# Editing a minibinder against an Actinomycetes oxidoreductase

The starting design is a 67-residue minibinder that pairs its first strand with a strand of the target, an oxidoreductase from Actinomycetes. Its helix lies against a target helix, and its last strand runs along the target's N-terminus.

Starting design: MTKKEKEALKFAREFAKKFIKKINKDDDDDDDDNKFKDAKVLLILASNGSVYIFDLKNGGKIYKVFR

Target: MLALDVTADGAPDAVLGAAREALGSLDILVNNAGNVRAGRLEDCAVEDVRAMVDLNLTAPILLTRAALPALRVAAQERTSVIVNVASGIALVGLPFYATYAATKTGIAAFGHALRRELHGSGLHVATVYPGATATAMMDTSTAGEDLGFGRRAVYEVVTDIVDALGRDEHEINTSLPTRRAMQELHARDPLAVDAALAPRLQELELAVRHHRSI

Computed backbone of the complex, before any changes:
């Protein structure tokens, strides 16, 4: 066990050095970083904004960059995959999650672009859009299913992800029906989402204001 | 371990467990194309920023942890 800030300079190279030295390959990379702070944007401390971007976006990008040589070698002999765990919020953008949504939309877009760069290489890039996915212990949020915050057991979500990867799926939406309906509405009529949420903004703010992972 | 570390590890171990299940899947499934059958190494950047390296060919043993 080594103490290492994954966001620090040189950390990605140190991680990959250890993997190559000991095991000789890297076949599967899962980027599941998910620091969250909910609340009004002006109430979010600058250091919390920076921490979300650093952990949820910068760190997985740099780790992926460092991992690519090993993943490409694995891809020549067998299937290798990068799995980016984004969020169902990346597909709809909810009030009080503006920075978090930006980081998760960013990792999704990063994955889409990288997947296209890697076309034909044998290295696959998949993006996952889960709902309340940290744990059944998301007790820092009181928002319920009707606002799209229904929760799934970790084993169930991971089972669905790995089964979908086995089917060569690259866009894996494990969000529950209420969140998926919001995502679909956003895609076809984004201002309808604004209208649907407007009468519930105060309720939503109160329900999520304590939602933080750090 | 802290509560956050336990939750991050639980998620990481579940990934390792499910990939190992895919690796060890015999021909019982109607699709014998087990794309993960030769996978050896899983690296997970966990929710709290920890990095777990799993040896999938050694029972999903954690080879190394960066915190």
């Amino acid at each position: 066990m080594l103490a290492l800030d994954v966001t620090a300079d040189g950390a990605p190279d140190a991680v990959l050095g250890a993997a190559r030295e000991a095991l000789g390959s890297l076949d599967i990379l899962v980027n599941n970083a998910g620091n969250v702070r909910a609340g009004r944007l002006e109430d979010c401390a600058v250091e919390d904004v920076r921490a979300m971007v650093d952990l949820n976006l910068t760190a997985p990008i740099l780790l992926t960059r460092a991992a690519l040589p090993a993943l490409r070698v694995a891809a020549q002999e067998r299937t290798s995959v990068i799995v980016n765990v984004a969020s169902g919020i990346a597909l709809v953008g909810l009030p009080f999650y503006a920075t978090y949504a930006a980081t998760k939309t960013g990792i999704a877009a990063f994955g889409h672009a990288l997947r296209r760069e890697l076309h034909g290489s044998g290295l696959h890039v998949a993006t996952v859009y889960p709902g309340a996915t940290a744990t059944a212990m998301m007790d820092t949020s009181t928002a319920g299913e009707d606002l799209g915050f229904g929760r799934r057991a970790v084993y169930e979500v991971v089972t669905d992800i790995v089964d979908a990867l086995g089917r060569d799926e690259h866009e894996i939406n494990t969000s529950l029906p209420t969140r998926r309906a919001m995502q679909e509405l956003h895609a076809r009529d984004p201002l309808a989402v604004d209208a649907a949420l407007a009468p519930r903004l105060q309720e939503l703010e109160l329900a999520v204001r304590h939602h933080r992972s750090i | 371990m802290t509560k956050k570390e336990k939750e991050a590890l639980k998620f990481a171990r579940e990934f390792a467990k499910k990939f190992i299940k895919k690796i060890n899947k015999d021909d019982d499934d109607d699709d014998d194309d087990n794309k993960f059958k030769d996978a050896k190494v899983l690296l997970i950047l966990a929710s709290n920023g920890s990095v777990y390296i799993f040896d999938l060919k050694n029972g999903g043993k954690i080879y190394k942890v960066f915190r």

Every structure and binding outcome here comes from computation, with nothing measured. Each mutant is compared with the parent sequence, the best design so far.

## 1. Glu14Met

Q: On the binder's helix, Glu14 rests against target Val154, Tyr155 and Val158. What does Glu14Met do?

A: Predicted binding is unchanged. Methionine touches the same residues, suggesting that this contact needs no charge.

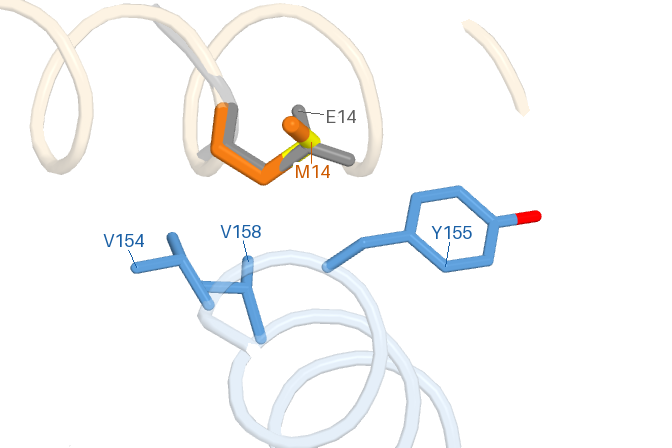
Glu14Met, with the old side chain gray, the new one orange, and target Val154, Tyr155 and Val158 blue. Each close-up shows one of several predicted models, with close polar atoms joined by dashes; only those that persist from model to model count as bonds in the text.

## 2. Ala46Gly, Phe54Leu, Arg67Tyr

Q: In the binder's strands, Ala46 grazes target Asn32 and Ala33, and Phe54 grazes Leu23. Terminal Arg67 touches target Met1 and forms backbone hydrogen bonds with Leu2 and Leu4. How do Ala46Gly, Phe54Leu and Arg67Tyr fare?

A: Together they are predicted to be harmless, but are not kept. Tyr67 retains the Met1 and Leu4 contacts, and the other positions probably have little to lose.

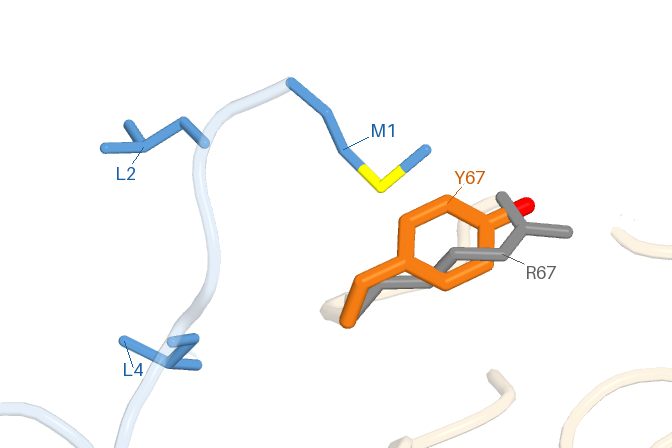
Arg67Tyr beside target Met1, Leu2 and Leu4.

## 3. Lys18Arg, Val65Thr, Arg67Lys

Q: The binder's helical Lys18 touches target Val158, Thr159 and Val162, hydrogen-bonding to Thr159. Binder Val65 and Arg67 pair with the target's N-terminus. What follows from Lys18Arg, Val65Thr and Arg67Lys?

A: By the model, this mutant is about as likely to bind. Lys67 loses its bond to target Leu4, but these conservative edits preserve most contacts.

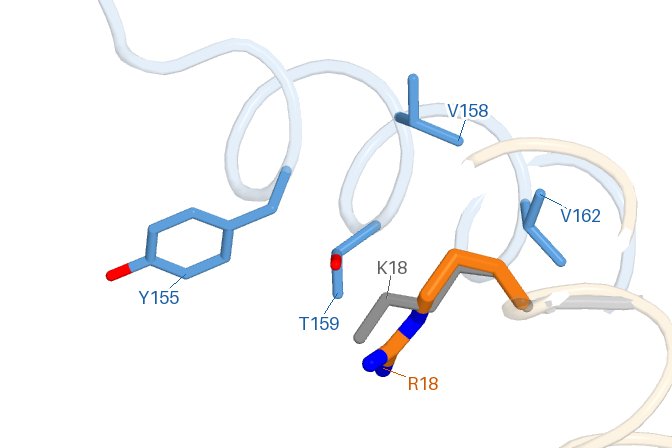
Lys18Arg near target Val158, Thr159 and Val162.

## 4. Lys18Arg

Q: What if Lys18Arg alone replaces the lysine bonded to target Thr159?

A: Expected binding stays level. Arginine exchanges that bond for a salt bridge with target Asp163, apparently an even trade.

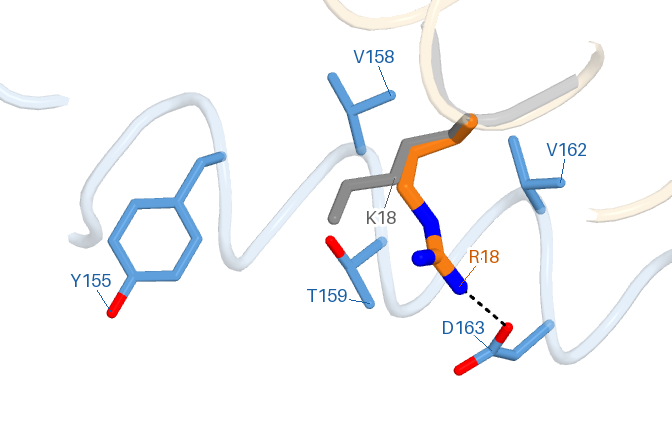
Lys18Arg with target Thr159, Val162 and Asp163.

## 5. Phe15Tyr

Q: From the binder's helix, Phe15 reaches target Val30, Val158, Ile161 and Val162. Does Phe15Tyr matter?

A: The mutant is a comparable predicted binder. Tyrosine hydrogen-bonds to target Asn32 but leaves Val162, and hydrogen bonds lost elsewhere may cancel any gain.

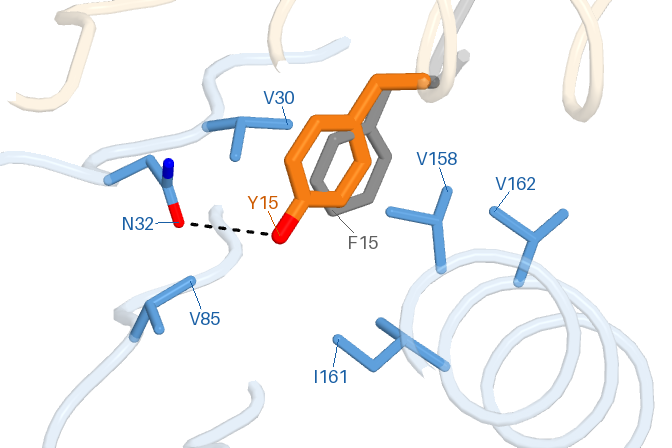
Phe15Tyr among target Val30, Asn32, Val158, Ile161 and Val162.

## 6. Leu42Ala, Leu45Ile, Arg67Lys

Q: On the binder's first strand, Leu42 touches target Ile28, while Leu45 nestles among Val6, Ala33, Ala59, Pro60 and Leu63. Binder Arg67 meets the target's N-terminus. What do Leu42Ala, Leu45Ile and Arg67Lys do?

A: This mutant is expected to be a far weaker binder. Ala42 still touches Ile28, but Ile45 keeps only Leu63 from the pocket, meets target Asn31 and loses a backbone bond to Ala33. Isoleucine branches close to the backbone and may fit badly, though its effect is not isolated.

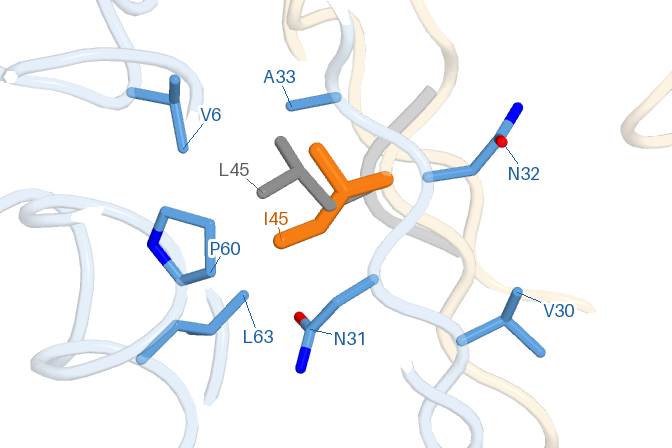
Leu45Ile with target Val6, Asn31, Ala33, Pro60 and Leu63.

## 7. Phe15Met

Q: Binder Phe15 sits in the nonpolar patch around target Val30 and Ile161. What happens with Phe15Met?

A: The edit is predicted to be harmless. Methionine loses Ile161 but keeps the other contacts, so an aromatic ring seems optional.

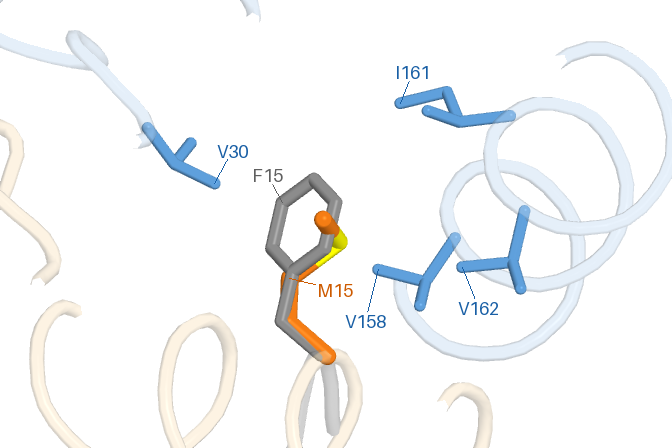
Phe15Met facing target Val30, Val158, Ile161 and Val162.

## 8. Lys18Glu, Phe19Met, Val51Leu

Q: Binder Lys18 bonds to target Thr159, and neighbouring Phe19 touches target Ile28, Val162 and Leu165. Val51, on the binder's second strand, skims target Val6 and Val15. What about Lys18Glu, Phe19Met and Val51Leu?

A: Modelled binding hardly moves. Glu18 drops the hydrogen bond and Met19 leaves Leu165, while Leu51 settles against Val6 and Val15, possibly compensating.

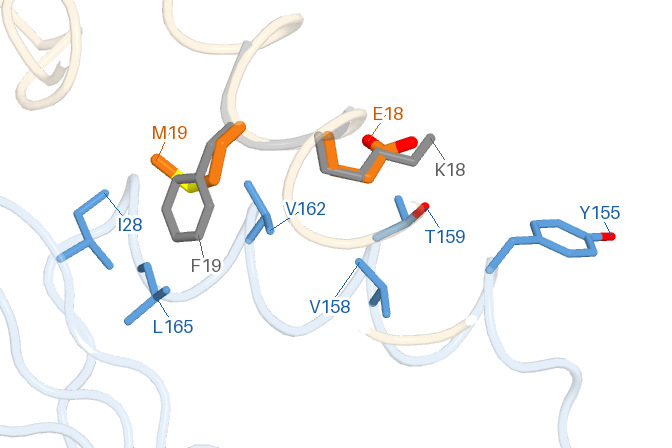
Lys18Glu and Phe19Met with target Ile28, Thr159, Val162 and Leu165.

## 9. Lys40Trp

Q: In a binder loop, Lys40 bonds through its backbone to target Asp27 and lies near the target's similarly charged Arg78. What does Lys40Trp change?

A: It is predicted neither to improve nor to impair binding. Tryptophan keeps the bond and leans on Arg78, so the charge repulsion probably costs little.

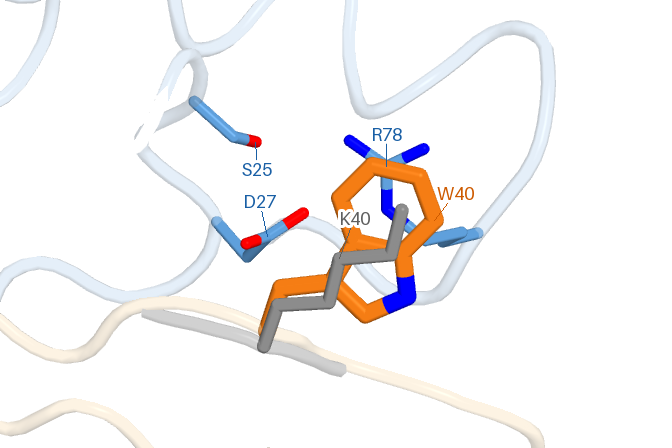
Lys40Trp beside target Ser25, Asp27 and Arg78.

## 10. Lys40Ile, Leu45Pro, Phe66Pro

Q: Binder Lys40 bonds to target Asp27, and Leu45 pairs with the backbone of target Val30, Asn32 and Ala33. On the binder's last strand, Phe66 touches target Leu2, Leu4, Val15 and Ala18. How do Lys40Ile, Leu45Pro and Phe66Pro fare?

A: The mutant is far less likely to bind, by the model. It cannot be placed reliably, so its contacts are unknown. Proline lacks a backbone amide hydrogen and plausibly disrupts both strands.

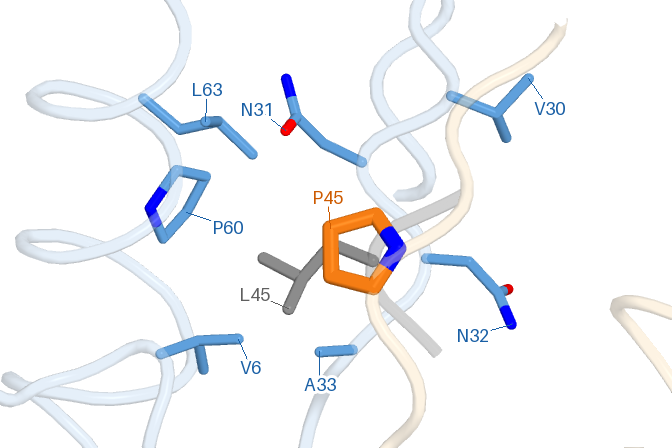
Leu45Pro with target Val30, Asn32, Ala33 and Leu63.

## 11. Lys35Arg, Ala39Asn, Leu43Val

Q: In the binder's loop, Lys35 forms a salt bridge with target Asp168, and Ala39 brushes Asp27 and Ile28. Leu43, on its first strand, touches target Val15, Leu26 and Leu29. What comes of Lys35Arg, Ala39Asn and Leu43Val?

A: The result is a poorer predicted binder. Arg35 and Asn39 add hydrogen bonds to target His124 and Thr79, but Val43 no longer reaches Val15, and the last strand loses contacts with target Leu2. Lost packing may outweigh the new bonds, though no single edit can be blamed.

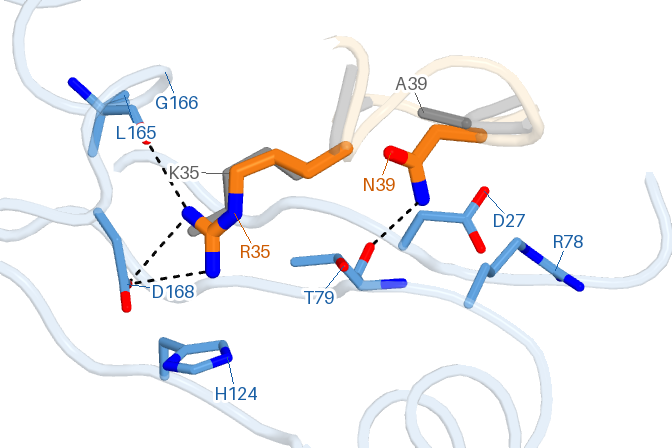
Lys35Arg and Ala39Asn near target Asp27, Thr79, His124 and Asp168.

## 12. Gly49Phe

Q: Gly49, on the binder's second strand, scarcely reaches target Val6 and Leu55. What is the effect of Gly49Phe?

A: It is predicted to impair binding. The ring contacts target Val6, Leu55 and Ile214, but binder Ser47 loses its backbone bond to target Gly34. Glycine's small size or flexibility may let the adjoining loop sit properly.

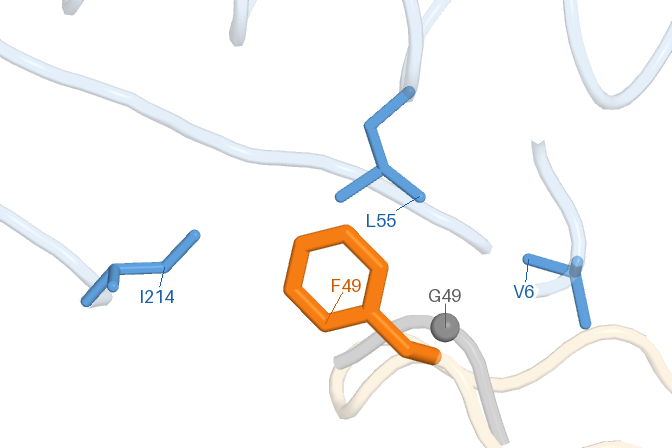
Gly49Phe among target Val6, Leu55 and Ile214.

## 13. Lys18Ser, Val41Thr, Asn48Asp

Q: The parent sequence is still the starting design. Its Lys18 bonds to target Thr159, first-strand Val41 touches target Leu23, Ser25 and Leu26, and loop residue Asn48 grazes target Leu55. What do Lys18Ser, Val41Thr and Asn48Asp do?

A: This mutant is a better predicted binder and becomes the parent sequence. Thr41 keeps valine's contacts and adds hydrogen bonds to the side chain and backbone of Ser25. Ser18 touches only target Val162, and Asp48 meets target Ile214. Threonine's hydroxyl on a valine-like shape is a plausible cause, but the edits are not tested separately.

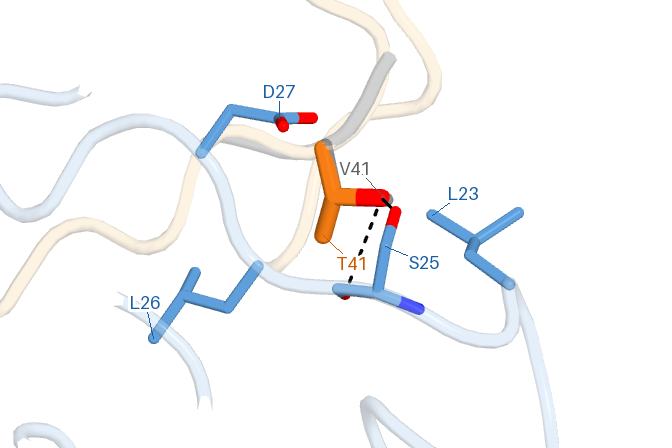
Val41Thr beside target Leu23, Ser25, Leu26 and Asp27.

## 14. Tyr63Val

Q: On the binder's last strand, Tyr63 lies against target Ala22 and Leu23. How does Tyr63Val fare?

A: The edit is predicted to be helpful and is carried forward. Valine touches only Leu23, so the contacts do not explain the gain. Its preference for strands may contribute.

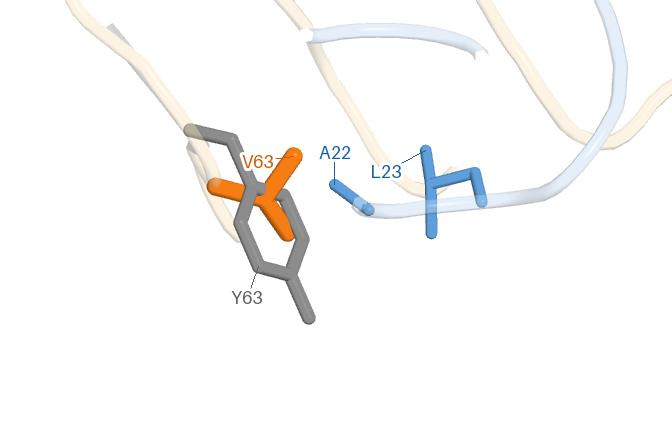
Tyr63Val against target Ala22 and Leu23.

## 15. Ala46Gly

Q: Ala46, on the binder's first strand, makes only glancing contact with target Asn32 and Ala33. What does Ala46Gly do alone?

A: Predicted binding is about the same, and the parent sequence stays. Glycine's contact is equally faint, suggesting that the methyl group adds little.

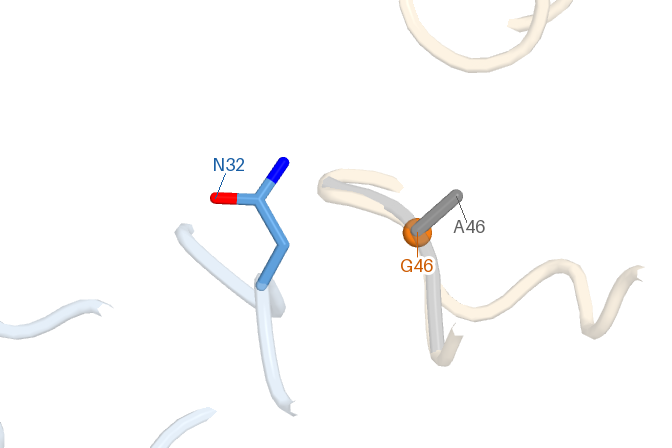
Ala46Gly next to target Asn32.

## The final design and what the target wants

The best design carries Lys18Ser, Val41Thr, Asn48Asp and Tyr63Val. It is expected to be a stronger binder than the starting design, and its interface is modelled with confidence.

Final design: MTKKEKEALKFAREFAKSFIKKINKDDDDDDDDNKFKDAKTLLILASDGSVYIFDLKNGGKIVKVFR

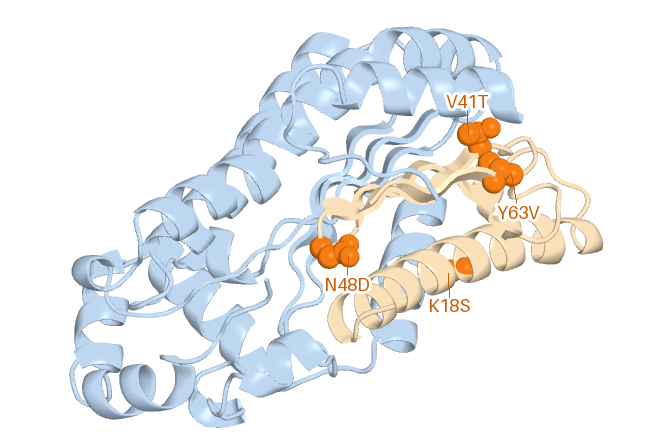
The final complex, with the target pale blue, the binder pale orange and the changed side chains as orange spheres.

The predictions favor a binder strand paired with the target's backbone from Asp27 to Gly34. Along it, they favor Leu43 and Leu45 for nonpolar packing and Thr41 for hydrogen bonds to target Ser25, although this evidence comes from combined edits. On the binder's last strand, valine is preferred to tyrosine at 63, while Phe66 supplies broad nonpolar contact.

The binder's helix covers the patch around target Val158 and Val162 with Phe11, Phe15 and Phe19. It is more forgiving, accepting methionine at 14, tyrosine or methionine at 15, and varied side chains at 18.

The predictions argue against a bulky residue at binder position 49 and, less directly, against proline in the pairing strands or replacing the first strand's leucines with shorter or differently branched side chains. Added contacts alone do not ensure better predicted binding.